Substitutions in a minibinder designed against bacterial 50S ribosomal protein L30

The starting design was a helical minibinder of 94 residues, modelled against L30, a protein of the large subunit of the bacterial ribosome. All structures and binding effects described here were inferred by computation, not observed in experiments.

Target sequence: MTKTTTGKGMGKMVRVTQVRSAIGGTTRQRESLRGLGLRRIGASAIVQDNPANRGLIRRVQHLLAVEE

Starting design: DEEEEFYERIRRVFERILGNDYEDFIEFLREEYDEEDYYEYVEDLLDDIEYLGIYDKRSFLRFLRNELEYGLRNGNKSQARFFKKAIRVVERLA

Predicted structure:
Amino acid sequence: MTKTTTGKGMGKMVRVTQVRSAIGGTTRQRESLRGLGLRRIGASAIVQDNPANRGLIRRVQHLLAVEE
Amino acid sequence: DEEEEFYERIRRVFERILGNDYEDFIEFLREEYDEEDYYEYVEDLLDDIEYLGIYDKRSFLRFLRNELEYGLRNGNKSQARFFKKAIRVVERLA
Repeated sequence: MTKTTTGKGMGKMVRVTQVRSAIGGTTRQRESLRGLGLRRIGASAIVQDNPANRGLIRRVQHLLAVEE
Repeated sequence: DEEEEFYERIRRVFERILGNDYEDFIEFLREEYDEEDYYEYVEDLLDDIEYLGIYDKRSFLRFLRNELEYGLRNGNKSQARFFKKAIRVVERLA
């Protein structure tokens, strides 16, 4: 008998939207936005909810709206 | 070429907003960033301006003041310092 696990619980996604300008911030902050795929106010991206992306989000959380 | 288009975009956008002395603000931006970073930050600013529909000095000052207030509220001292300087430069332009 073969078994197939058909559950959810692997990797969550989070939507991030840039709501503030990156101008006036540090290069590290701008690079964090680029790592999330964001290039301007109004840009939105869906990224995996993992430690690497959460680190990027945390660095620029003041510029983002995070959904979920 | 790409460099000419970049400077033409700067002229088109900032001359409309800031008037004939817009290059004083551009020089301020050049002084705030390293050469390579300056290019990318100016492109980001141009994209923000066009997305937000900023076409005059009053709207641009409102944008700068909102960003300053947000930076102060969130404890981003270097960001706040940048926008405070930017506002002073813009206010001196006619």

The binder lay with its helices 3, 4 and 5 against the target loop running from R20 to T27. Helix 3 also reached target R30 and R34, in a helix, and the stretch from R40 to G42, while helix 4 reached target H62. Each round altered the best design so far, called the template, and was compared with it. Substitutions always refer to the binder.

Round 1. N76D placed a negative charge in a binder loop, where the asparagine had only grazed target Q29 and H62. In this variant, predicted recognition of the target was about intact. The complex could not be modelled reliably, so the contacts of the aspartate were unknown, but a marginal position may have had little to lose. The starting design remained the template.

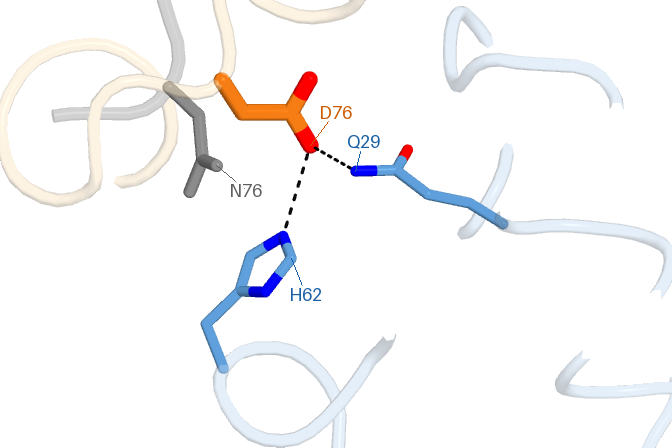
N76D beside target Q29 and H62, with the old side chain in gray, the new one in orange and the target's residues in blue. These views use one predicted model apiece and draw its polar contacts as dashes; some don't hold up in repeat predictions, and the text doesn't count them.

Round 2. E67K reversed the charge of a helix 4 residue that had formed a salt bridge with target R20. Compared with the template, it produced looser predicted binding and was dropped. No dependable placement of the variant was obtained. A lysine would presumably have turned the attraction to R20 into repulsion.

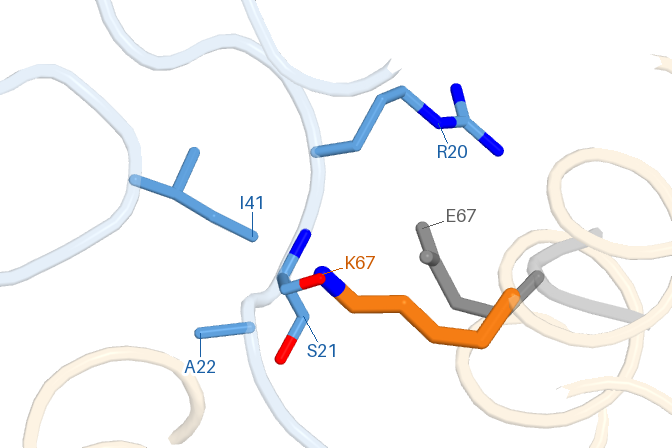
E67K near target R20 and S21, with the variant laid onto the earlier design's pose.

Round 3. Y41Q + Y70H replaced two tyrosines. Binder Y41, in helix 3, had rested against target I23 and R30 and hydrogen-bonded to the backbone of T26 and T27. Binder Y70, in helix 4, had lain against target R20 and H62 and hydrogen-bonded to the H62 backbone. The pair was predicted to make a better binder, and the variant became the template. H70 preserved the tyrosine's contacts with a smaller polar ring, whereas Q41 retained only the contact with R30. Elsewhere, binder E40 met target R34, binder E67 met target S21, and the hydrogen bond to the target G24 backbone passed from binder Y33 to S78. Smaller side chains may have let the binder settle differently, but neither substitution could be credited alone.

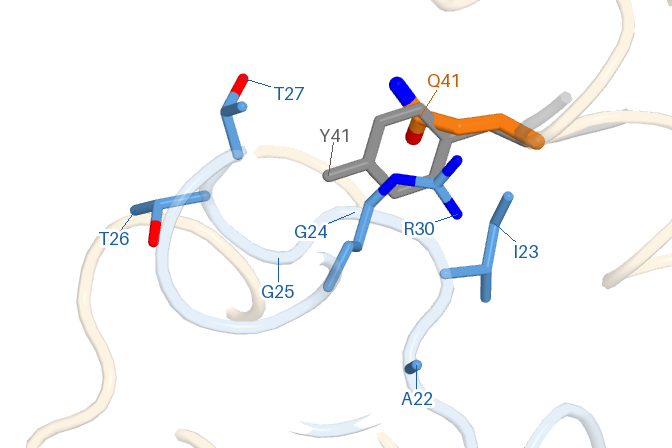
Y41Q beside target I23, T26, T27 and R30.

Round 4. D48Q lengthened and neutralized a helix 3 residue that had hydrogen-bonded to target S21 and the backbone of target I41, while also touching I41. Predicted recognition of the target was much poorer, and the substitution was discarded. The variant's position on the target was uncertain. Glutamine can still form hydrogen bonds, but its extra length may not have fitted between S21 and I41.

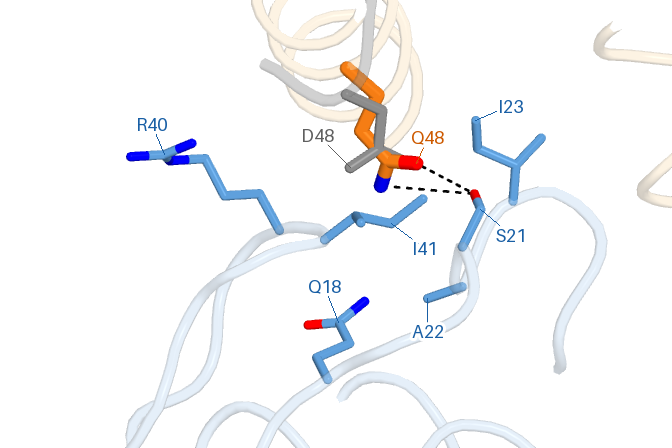
D48Q among target S21, I23, R40 and I41.

Round 5. E67Y put an aromatic ring in place of the glutamate, which in this template paired with target R20, touched target S21 and hydrogen-bonded to its backbone. It produced much looser predicted binding and was not kept. Although no trustworthy complex emerged, the result suggested, as had round 2, that R20 needed an acidic partner. The ring's bulk may have added to the cost.

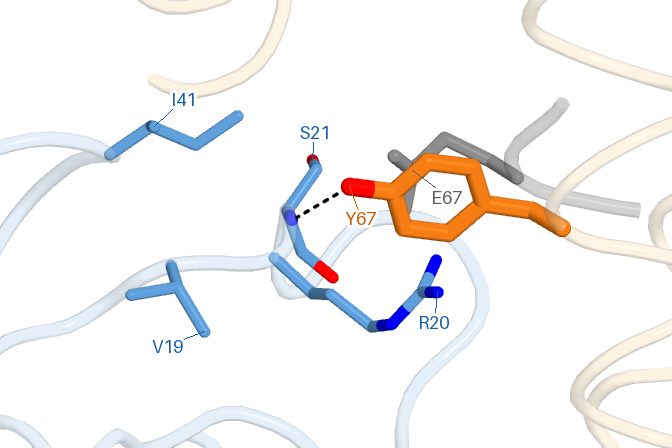
E67Y beside target R20 and S21.

Round 6. L45H + L52V altered two leucines of helix 3, which had lain against target I23 and I41, respectively. The pair was predicted to leave a poorer binder, so the template stood. The new contacts could not be established. Histidine would offer I23 a more polar surface, and the shorter valine might fall short of I41, but either or both could have caused the loss.

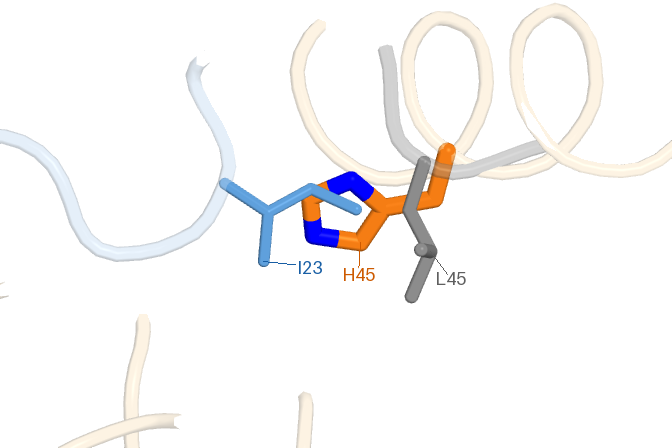
L45H beside target I23.

Round 7. Q41Y + D48E restored the tyrosine at binder position 41, where glutamine had touched target R30, and lengthened the aspartate that bonded to target S21 and I41. In this variant, predicted recognition was poorer, and neither substitution was retained. The binding arrangement was unresolved. Glutamate keeps the charge but is as long as glutamine, so the result was consistent with limited room at position 48, although the returning tyrosine may also have contributed.

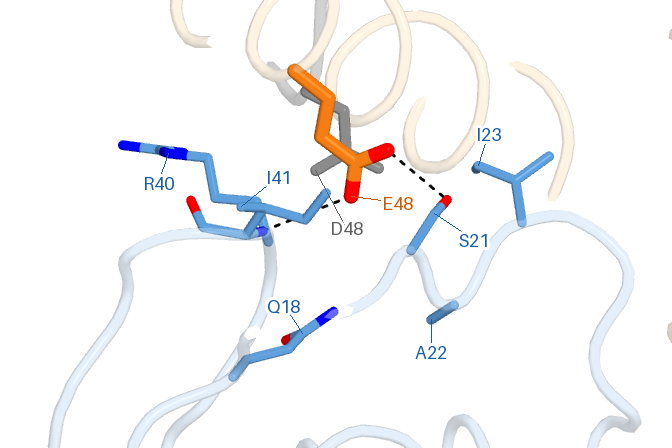
D48E among target S21, I23, R40 and I41.

Round 8. L52F enlarged the helix 3 leucine that had contacted target I41. Relative to the template, it produced far looser predicted binding and was rejected. The complex was too uncertain to show contacts. Since phenylalanine is also hydrophobic, shape was the likelier problem: taken with round 6, the result hinted that this spot suited leucine's size and branching.

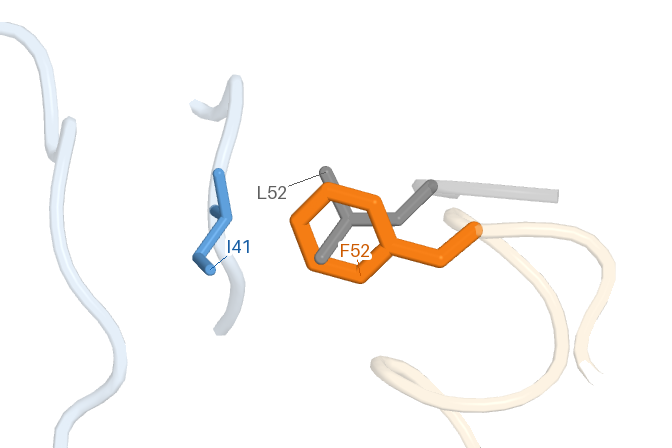
L52F beside target I41.

Round 9. F82N exchanged a helix 5 phenylalanine, which had covered target I23 and G24, for a small amide. It was predicted to leave a much poorer binder and was set aside. No reliable structure of the complex resulted. Glycine has no side chain, so a flat ring can lie close to the loop there while also shielding the neighboring isoleucine, and asparagine probably could not supply that cover.

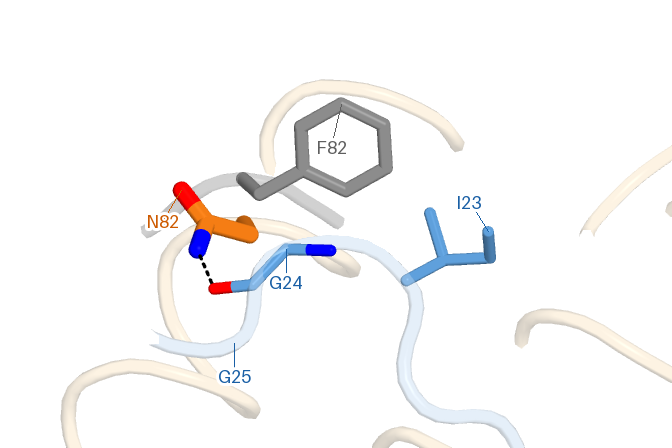
F82N beside target I23, G24 and G25.

Round 10. F82S replaced the same ring over target I23 and G24 with a still smaller side chain bearing a hydroxyl. Predicted recognition was again much poorer, and the template kept F82. This variant could not be placed with assurance either. Both substitutions pointed to a need for a large nonpolar surface here, though they did not separate size from polarity.

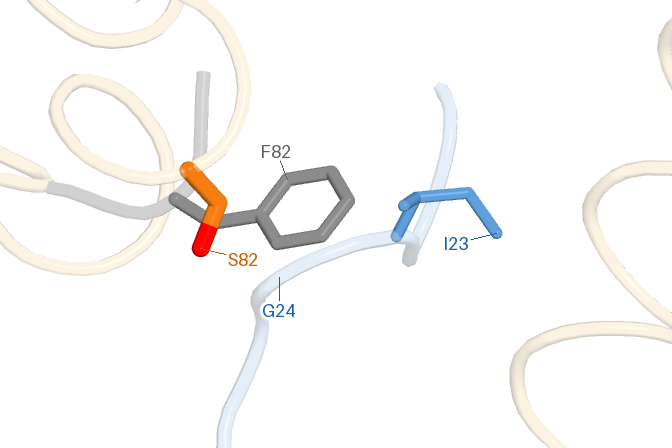
F82S beside target I23 and G24.

Round 11. E67K was tried again, now in the template carrying Y41Q + Y70H, where the glutamate engaged target S21 as well as R20. It produced much looser predicted binding and was not carried forward. The model again left the binder's position in doubt. Charge repulsion remained the likely cause, and the larger penalty may have reflected the additional contacts that E67 had to lose.

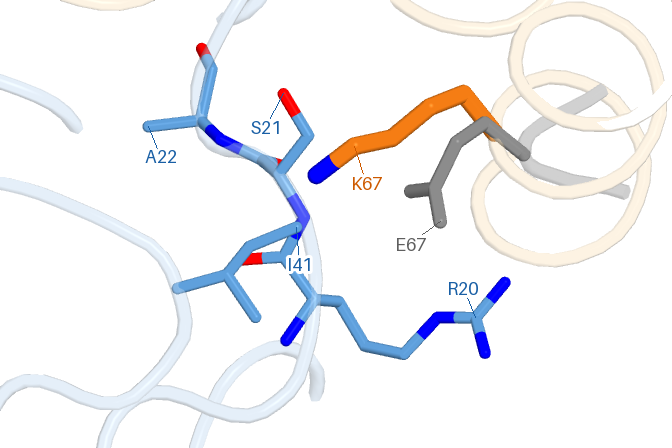
E67K near target R20 and S21, shown with the variant superimposed on the earlier design's pose.

Round 12. F83M substituted a flexible nonpolar chain for a helix 5 ring that had touched target I23. It was predicted to leave a poorer binder, and F83 was retained. The methionine's contacts could not be read with confidence. The rigid ring may have fitted I23 better, or may have helped hold the binder's own helices in place.

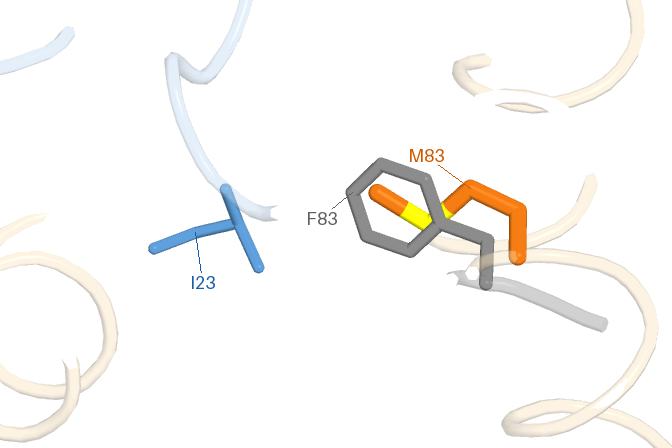
F83M beside target I23.

Round 13. D48A cut back to a methyl group the aspartate that hydrogen-bonded to target S21 and the I41 backbone. Predicted recognition was essentially intact, and the template was unchanged. Alanine only brushed S21 and I41. Contacts of binder E40, L52 and F63 with target R34, I41 and S21, respectively, disappeared, while binder Q79 gained a hydrogen bond to target H62. The aspartate's hydrogen bonds therefore seemed dispensable or replaceable, and with rounds 4 and 7 this suggested that shortness mattered more here than charge.

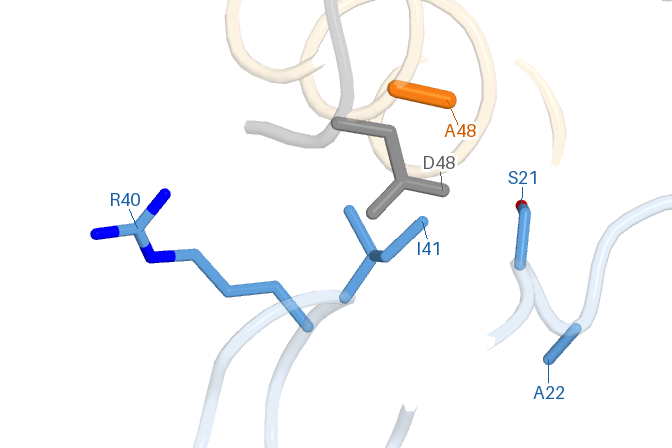
D48A near target S21, A22, R40 and I41.

Round 14. H70L placed an aliphatic side chain in helix 4, where the histidine had lain against target R20 and H62 and hydrogen-bonded to the H62 backbone. It produced far looser predicted binding and was dropped. No credible bound arrangement was found. Tyrosine and histidine had both offered a flat ring and a hydrogen-bonding group, and leucine's lack of either plausibly explained the loss.

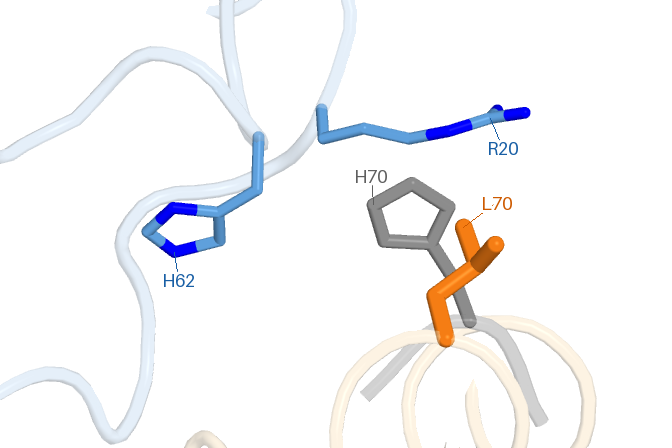
H70L beside target R20 and H62.

Round 15. D44I swapped a helix 3 aspartate, salt-bridged to target R30, for a branched hydrophobic residue. It was predicted to make a better binder and entered the template. The isoleucine made only glancing contact with target A22, I23 and R30. Binder Q41 gained contact with I23, binder Y33 and Q41 both hydrogen-bonded to the target G24 backbone, and binder E40 lost its contact with target R34. The isoleucine's own contacts hardly explained the gain. A nonpolar residue may have suited the edge of the I23 patch, and an exposed salt bridge often contributes little because water competes for both charges.

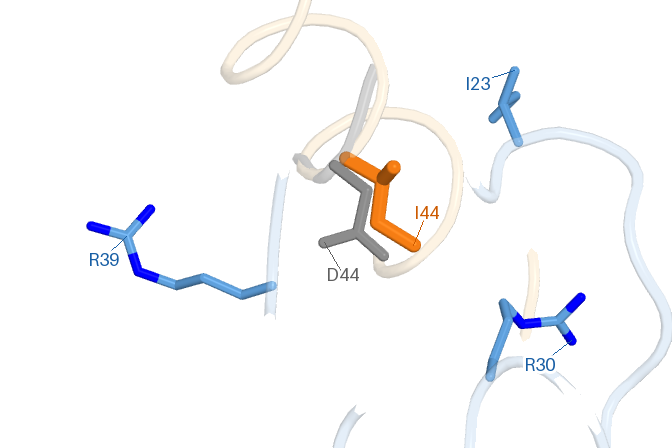
D44I near target I23, R30 and R39.

Round 16. F63W enlarged the helix 4 ring that had rested against target S21. Predicted recognition of the target was much better, and the variant became the template. Tryptophan still contacted S21. Binder D47 gained a salt bridge with target R40, binder D48 closed against S21, and binder S78 met target G25. The salt bridge from binder E40 to target R30 was lost, as were the contacts of binder Q41 with target I23 and G24. The broader ring may have filled space beside S21 and seated the loop more snugly, although the contacts did not fully account for so large a gain.

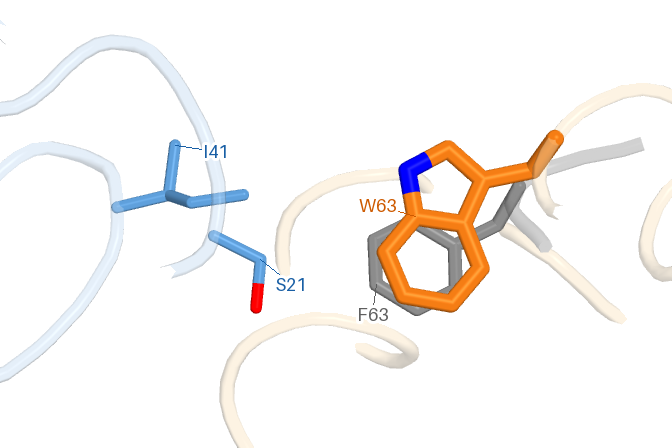
F63W beside target S21 and I41.

The best design overall carried Y41Q + Y70H + D44I + F63W and was predicted to bind far better than the starting design.

Final design: DEEEEFYERIRRVFERILGNDYEDFIEFLREEYDEEDYYEQVEILLDDIEYLGIYDKRSFLRWLRNELEHGLRNGNKSQARFFKKAIRVVERLA

Its interface was modelled with confidence. In that model, binder I44 lay against target I23 and R39, and binder Q79 hydrogen-bonded to the backbone of the target loop and to H62. Binder D37, E40, E43, D47 and E67 formed salt bridges with target R30, R34, R39, R40 and R20, respectively.

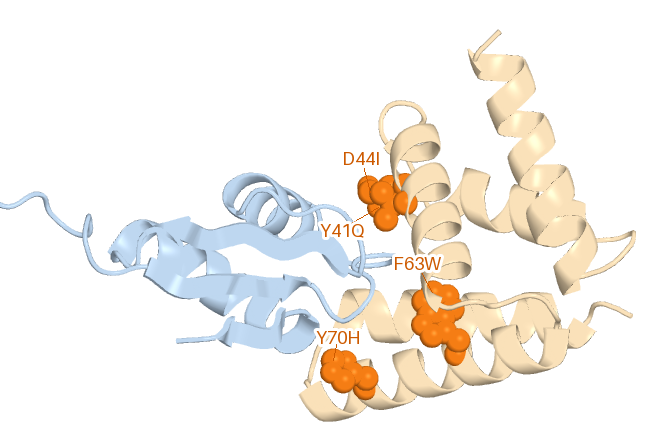
The whole final complex, with the target in pale blue, the binder in pale orange and the side chains that differ from the start as orange spheres.

Taken together, the predictions favored a binder that enclosed the target's R20 to G25 loop with well-fitted nonpolar side chains and met the surrounding arginines with acids. The main supports were glutamate at binder position 67 for target R20, a hydrogen-bonding ring at 70 for R20 and H62, tryptophan at 63 for S21, and phenylalanine at 82 for I23 and G24. Phenylalanine was also preferred at 83, and leucine at 52 beside target I41. The evidence for leucine at 45 and glutamine at 41 came only from paired substitutions. Not every salt bridge was needed, since isoleucine was favored over aspartate at 44, and position 48 accepted either aspartate or alanine. The predictions argued against lysine or tyrosine at 67, longer side chains at 48, phenylalanine at 52, leucine at 70, methionine at 83 and small polar residues at 82.